# Design review: a minibinder against an archaeal thiamine-binding protein domain-containing protein

Target sequence: MVSIAEFSIHPIGTGTSVSRYVKRALQAISKIEGLEYQVTPMATILEAQDVRTILRAVEASHEAVRSMGAKRISSTLRIDERLDKPRTMKDKTESVKD

Starting binder sequence: SNSEMLRRVFEQFEDQPEEAKDTIRDIAGTVLEYAERGGYELEPFPIDVEYDEEDDGVHRTLNIVVEAVLDPSASQ

Predicted structure:
């Protein structure tokens, strides 16, 4: 079970220098156990074994941006969660045989 | 209201498999709780849900897109 997300966050009404806010959010994200992340020009890619870890990163990012003085925050979260069962092919094969 | 948004979200995916509905409930519940706990108002926002299943019934993916604008509450 693996959850992958594309996440972007930015303050509204703070001018044109949003990179500072994103860097602070990445610092907060980097402290979360069980989370892998990668920065792209369009978004931050988050990967974890469950969606709750992804959502912790989203919350930490909002707190980071808020703590820098942002009052209005826009964010986008796209989650792609694999629902492939952790069960083995043996479990599936036995169901079919019977 | 947040309750109305939640109801609309659940109506959109009532035909989804239970595993998918459970995940959607977790996400929607977390978003609403975060906004309420932080003293934010959520603007009405789209939640798009797409469930894909391969013909073999083994490979299934859930794709959810949430876009939100969080405004501070006047009481904050």
């Amino acid at each position: 079970m693996v959850s992958i997300a594309e996440f972007s966050i930015h303050p509204i009404g703070t001018g044109t220098s949003v990179s500072r806010y994103v860097k602070r959010a990445l610092q907060a994200i980097s402290k979360i156990e069980g989370l892998e992340y990668q920065v792209t020009p369009m978004a931050t890619i988050l990967e974890a074994q469950d969606v709750r870890t992804i959502l912790r990163a989203v919350e930490a990012s909002h707190e980071a941006v808020r703590s820098m003085g942002a009052k209005r925050i826009s964010s986008t979260l796209r989650i792609d969660e694999r629902l492939d069962k952790p069960r083995t092919m043996k479990d599936k094969t036995e169901s079919v045989k019977d | 209201s947040n309750s109305e948004m939640l109801r609309r979200v659940f109506e959109q995916f009532e035909d989804q498999p239970e595993e998918a509905k459970d995940t959607i409930r977790d996400i929607a519940g977390t978003v609403l709780e975060y906004a309420e706990r932080g003293g934010y108002e959520l603007e009405p926002f789209p939640i798009d849900v797409e469930y894909d299943e391969e013909d073999d019934g083994v490979h299934r993916t859930l794709n959810i897109v949430v876009e939100a604008v969080l405004d501070p509450s006047a009481s904050q």

The site on the target, a thiamine-binding protein domain-containing protein from Archaea, comprised a strand running from R72 to R82, the loop residues at either end, and a helix bearing L55, E59, H62 and R66. The 76-residue starting binder paired its second strand with the target strand through backbone hydrogen bonds and laid its second helix against the target helix.

All structures and binding effects described here were predicted by computation, not measured. Each step mutated the baseline, meaning the best binder up to that point.

Step 1. With L62->P + I64->Y, predicted binding suffered. In the baseline, binder L62 and I64 made backbone hydrogen bonds to target E81 and I79, respectively, and L62 also rested against target L83. The variant could not be placed reliably on the target. Proline lacks the amide hydrogen used in strand pairing, which made it a plausible cause, but its effect could not be separated from that of the bulky tyrosine.

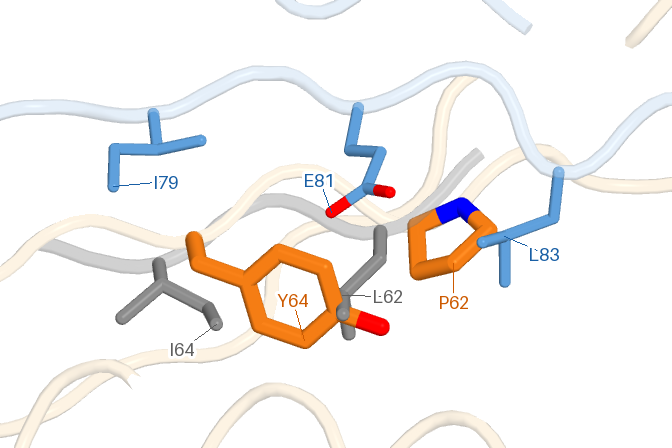
L62->P + I64->Y laid onto the baseline pose near target I79, E81 and L83, with old side chains in gray, new ones in orange and target residues in blue. Here and below, any dashes link polar atoms that lie close in one sampled model; the text follows the consensus of the predictions, so the two can differ.

Step 2. Modelling Y51->H + E67->V suggested poorer binding to the target. Binder Y51, on the first strand, had leaned on target L83, while binder E67, on the second, had touched target T76. No dependable pose emerged for the variant, so its contacts were unknown and neither mutation could be singled out.

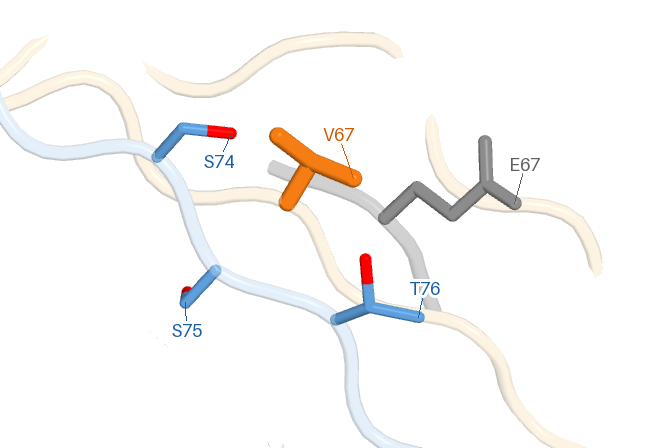
E67->V laid onto the baseline pose, beside target S74, S75 and T76.

Step 3. Carrying Y34->R, the binder was predicted to bind worse than the baseline. Y34, on the binder's second helix, had packed against target H62, whereas the arginine variant had an uncertain placement. A flexible, charged side chain was probably a poor substitute for the ring's packing surface.

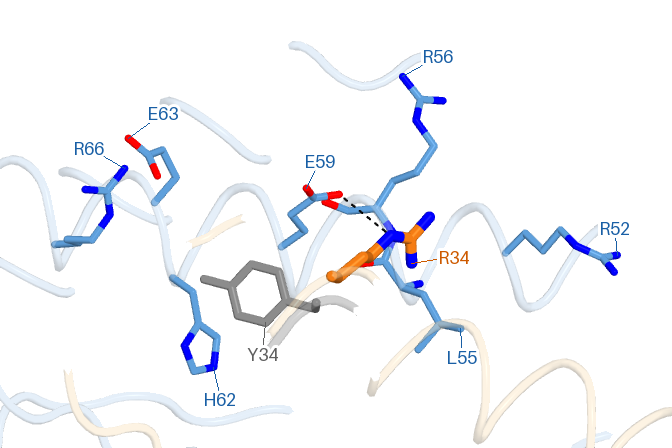
Y34->R beside the target helix, including E59, H62, E63 and R66.

Step 4. In the presence of T23->R, computed binding appeared unaffected. T23, on the binder's second helix, had only grazed target E81, while the arginine formed a salt bridge with it and reached target L83. The cost of desolvating and ordering a long side chain may have cancelled the gain. The starting design remained the baseline.

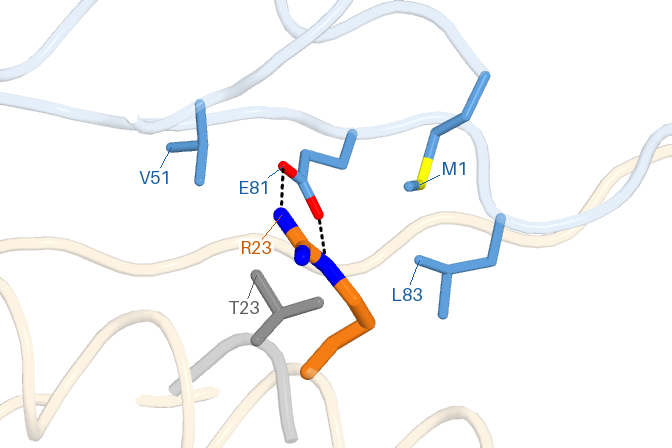
T23->R with target V51, E81 and L83.

Step 5. N63->R + I64->E yielded a binder expected to grip the target less firmly than the baseline. On the binder's pairing strand, N63 had hydrogen-bonded to target R78, and the I64 backbone to target I79. The variant gave no trustworthy pose. Repulsion from target R78 and a charge placed near the nonpolar target I79 were both possible explanations.

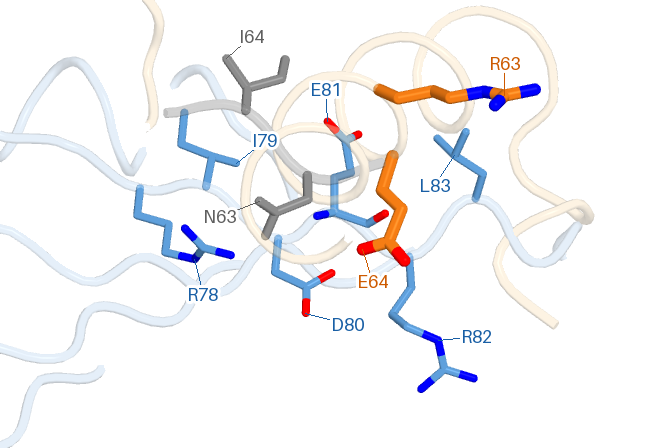
N63->R + I64->E laid onto the baseline pose, along target residues R78 to L83.

Step 6. With T61->I + A68->V, predicted binding improved. Binder T61 had only skimmed target D80, E81 and R82, whereas I61 packed against target R78. The binder also slid along the target strand by two residues: its position 68 exchanged a backbone bond to target S75 for one to I73, and binder V58 replaced R60 as the backbone partner of target L83. Both new side chains were nonpolar and beta-branched, which may have suited the strand in this new register, though their separate contributions were unknown. The pair was carried forward.

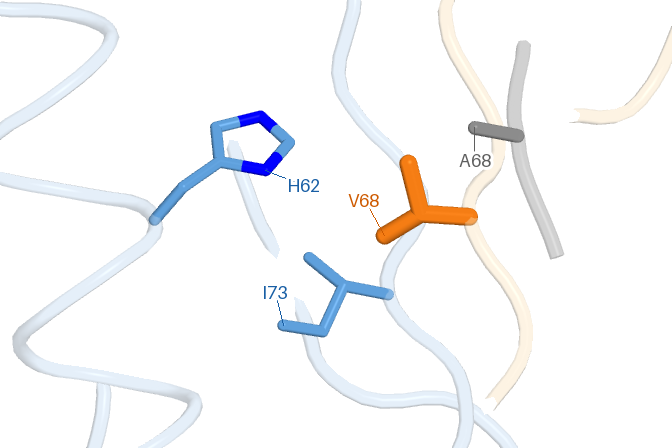
A68->V near target H62 and I73, with the old binder laid onto the new pose.

Step 7. Modelling F13->N + I64->V suggested better binding to the target. Position 13, on the binder's first helix, had no lasting contact with the target before or after. Binder V64 kept the backbone bond to target L77 but lost the isoleucine's packing there, while binder I27 gained contact with target I79. The smaller valine may have let the second helix settle closer, but an indirect effect of binder N13 was also possible. Both mutations joined the baseline.

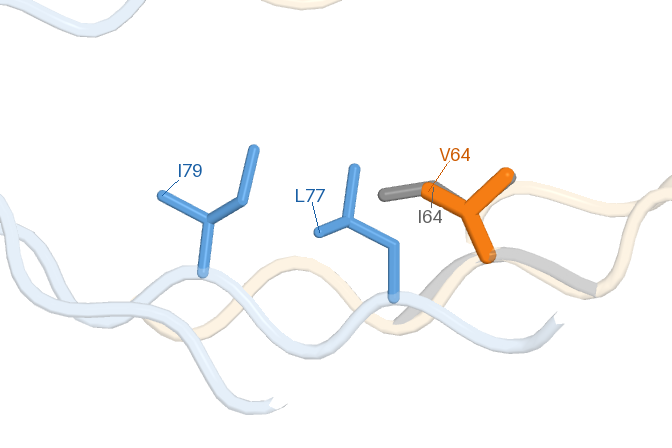
I64->V with target L77 and I79.

Step 8. Carrying T30->Y + I61->L, the binder was predicted to bind far worse than the baseline. On the binder's second helix, Y30 kept the threonine's contact with target L55, reached target R56 and hydrogen-bonded to target E59. On the strand, binder L61 still touched target D80 but no longer R78, and elsewhere binder T23 parted from target V51. Crowding between the helices or the loss of beta-branching in the strand may have outweighed the added contacts.

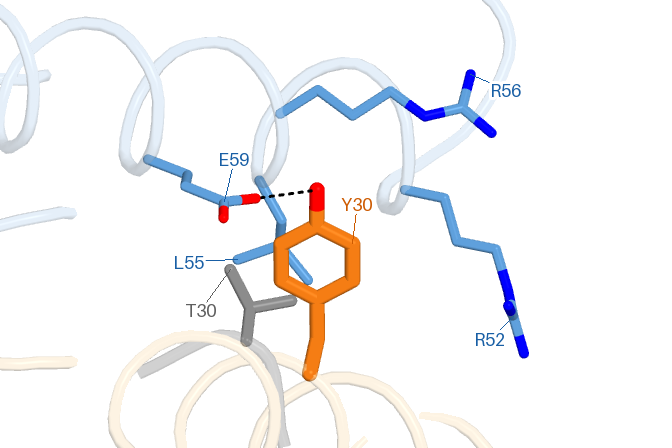
T30->Y with target R52, L55, R56 and E59.

Step 9. In the presence of Y34->I, computed binding appeared greatly enhanced. The tyrosine had rested on target H62, and the isoleucine packed against both E59 and H62 of the target. The strand gained contacts too, with binder N63, V64 and V66 meeting target R78, L77 and H62, respectively. A compact, nonpolar side chain apparently let helix and strand seat together, which would also fit the poor result for the long, charged arginine in step 3. The baseline now included I34.

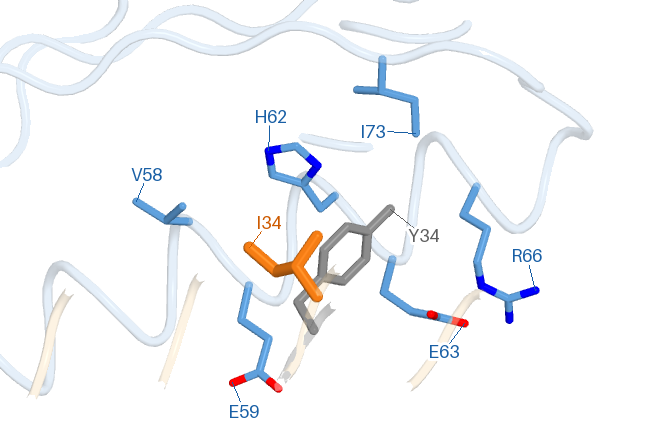
Y34->I among target V58, E59, H62, R66 and I73.

Step 10. I34->Q + V66->S yielded a binder expected to grip the target far less firmly than the baseline. Binder Q34 still lay against target E59 and H62 and added hydrogen bonding to target R66. Binder S66 kept its strand pairing and gained a hydrogen bond to target S75, but gave up the valine's contact with target H62. Binder N63 and V64 also lost their packing. The new polar bonds probably could not repay the loss of nonpolar surface around target H62.

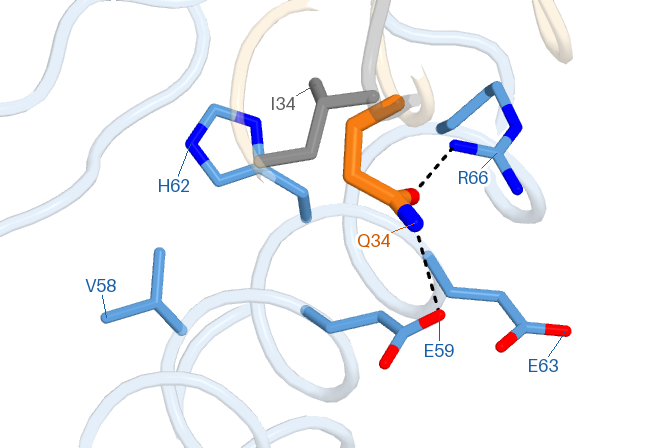
I34->Q with target V58, E59, H62, E63 and R66.

Step 11. With P44->D, predicted binding suffered badly. Neither residue at this binder loop position made a persistent contact with the target, yet the pose moved. The backbone bond to target L83 passed from binder V58 back to R60, and binder H59 lost its hold on target D80. Direct contacts did not explain the result, although the rigid proline may have maintained a loop shape that supported the interface.

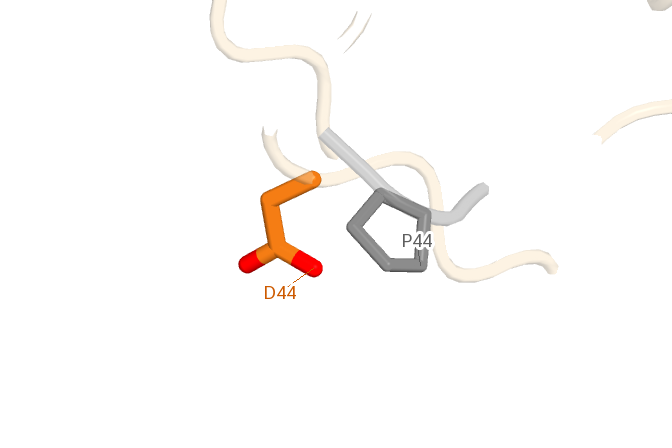
P44->D, with the old binder laid onto the new pose and no target residue near enough to draw.

Step 12. Modelling T23->L + R60->H suggested much poorer binding to the target. Binder L23 kept the contact with target V51 and added one with I79. Binder R60, however, had held target E81 through both a backbone bond and a salt bridge, and H60 retained only the packing against target L83. The pose shifted, and binder I27 left target L55. The shorter, mostly neutral histidine may have loosened this end of the strand, but the leucine could also have contributed.

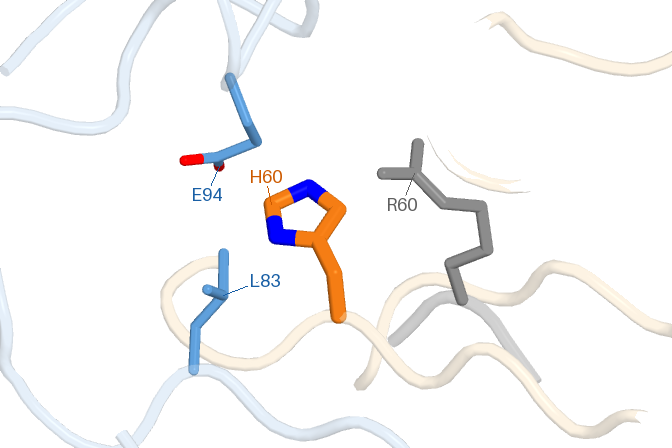
R60->H near target L83 and E94, with the old binder laid onto the new pose.

Step 13. Carrying R37->E, the binder was predicted to bind much like the baseline. R37, on the binder's second helix, had formed a salt bridge with target E59, while the glutamate sat near the like charges of target E59 and E63. These contacts did not account for the neutral result, though water may have screened the charges. The mutation was not kept.

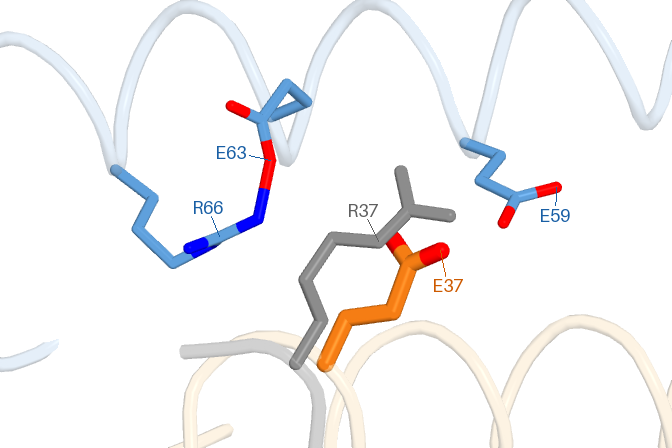
R37->E with target E59, E63 and R66.

Step 14. In the presence of L70->S, computed binding appeared essentially unchanged. In the loop following the binder's pairing strand, both residues touched target K71 and made a backbone hydrogen bond to it. The interaction seemed to depend mainly on the main chain, which serine supplied equally well. The baseline retained L70.

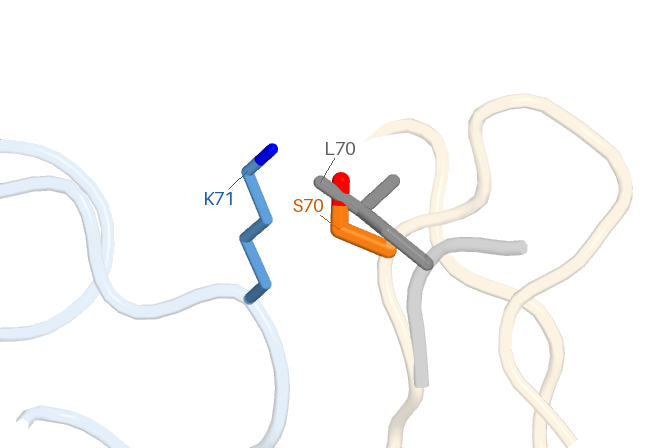
L70->S beside target K71.

Step 15. V66->L + V68->Q yielded a binder expected to hold the target much less firmly than the baseline. The backbone bonds to target S75 and I73 survived, but binder L66 lost the valine's packing against target H62, and binder Q68 lost that against target I73. Binder V64 also lost its side-chain contact with target L77. Strand pairing alone was apparently insufficient without a close nonpolar fit, although the loss could not be assigned to either mutation.

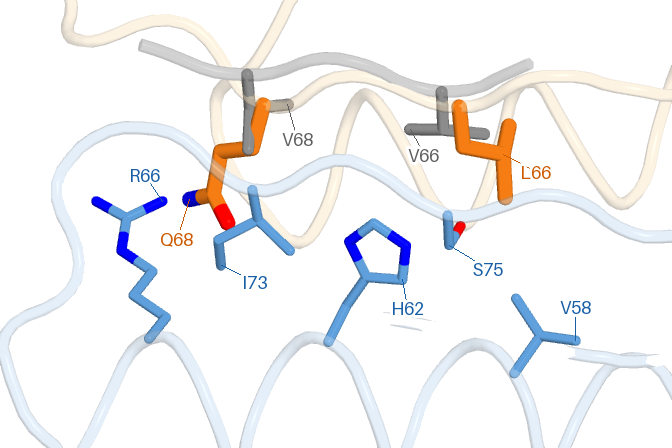
V66->L + V68->Q with target V58, H62, R66, I73 and S75.

Step 16. With T30->Y + E33->Y, predicted binding fell sharply. Binder Y30 again touched target R56 as well as L55. A turn along the helix, binder Y33 packed against target E59, removing the like-charge pairing that the glutamate had made. These seemingly favorable contacts did not explain the loss. The tyrosine at binder position 30, shared with step 8, may have been too large, but it was never tested alone.

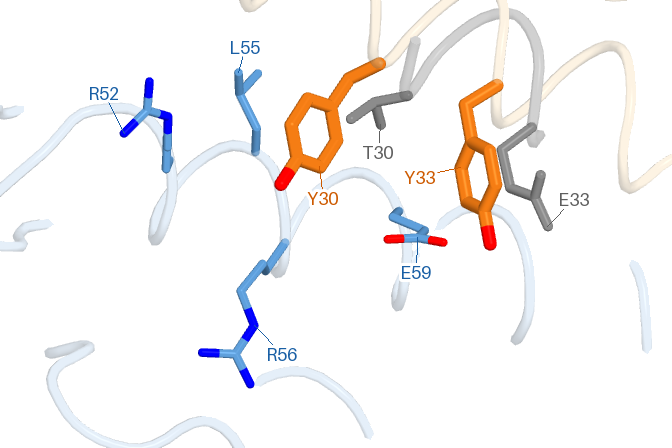
T30->Y + E33->Y with target R52, L55, R56 and E59.

The best design overall was the baseline established in step 9, carrying F13->N + Y34->I + T61->I + I64->V + A68->V. It was predicted to bind far better than the start, and its interface was modelled with confidence.

Final binder sequence: SNSEMLRRVFEQNEDQPEEAKDTIRDIAGTVLEIAERGGYELEPFPIDVEYDEEDDGVHRILNVVVEVVLDPSASQ

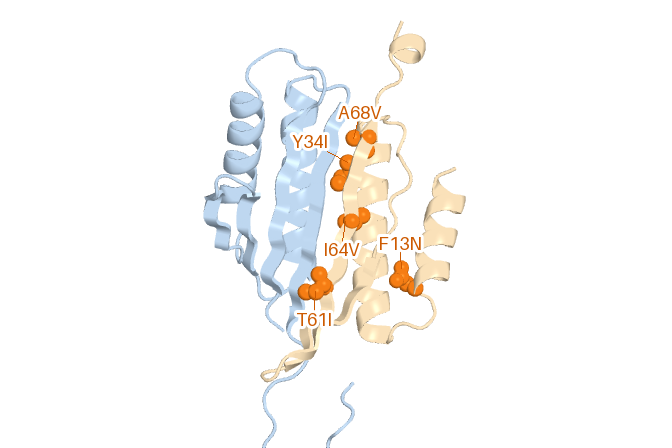
The whole final complex, with the target in pale blue, the binder in pale orange and the side chains that differ from the start as orange spheres.

The predictions favored a binder strand paired along the target from K71 to L83, with compact, nonpolar, beta-branched side chains at the main packing positions. Binder I61 lay against target R78 and D80, while binder V64, V66 and V68 met target L77, H62 and I73, respectively. On the binder's helix, the clearest single preference was for isoleucine at position 34, against target E59 and H62, with binder I27 and the small T30 covering target L55 nearby. The predictions also favored keeping binder P44 in the loop and, on less direct evidence, binder R60 opposite target E81.

Predicted binding was poorer in variants with proline in the pairing strand, tyrosine at binder position 30, arginine or glutamine at 34, leucine at 66, or polar residues at 64, 66 or 68, although most of that evidence came from paired mutations. Binder positions 37 and 70 tolerated the substitutions tried. Overall, the predictions favored snug nonpolar packing beside an intact strand pairing over extra salt bridges or side-chain hydrogen bonds.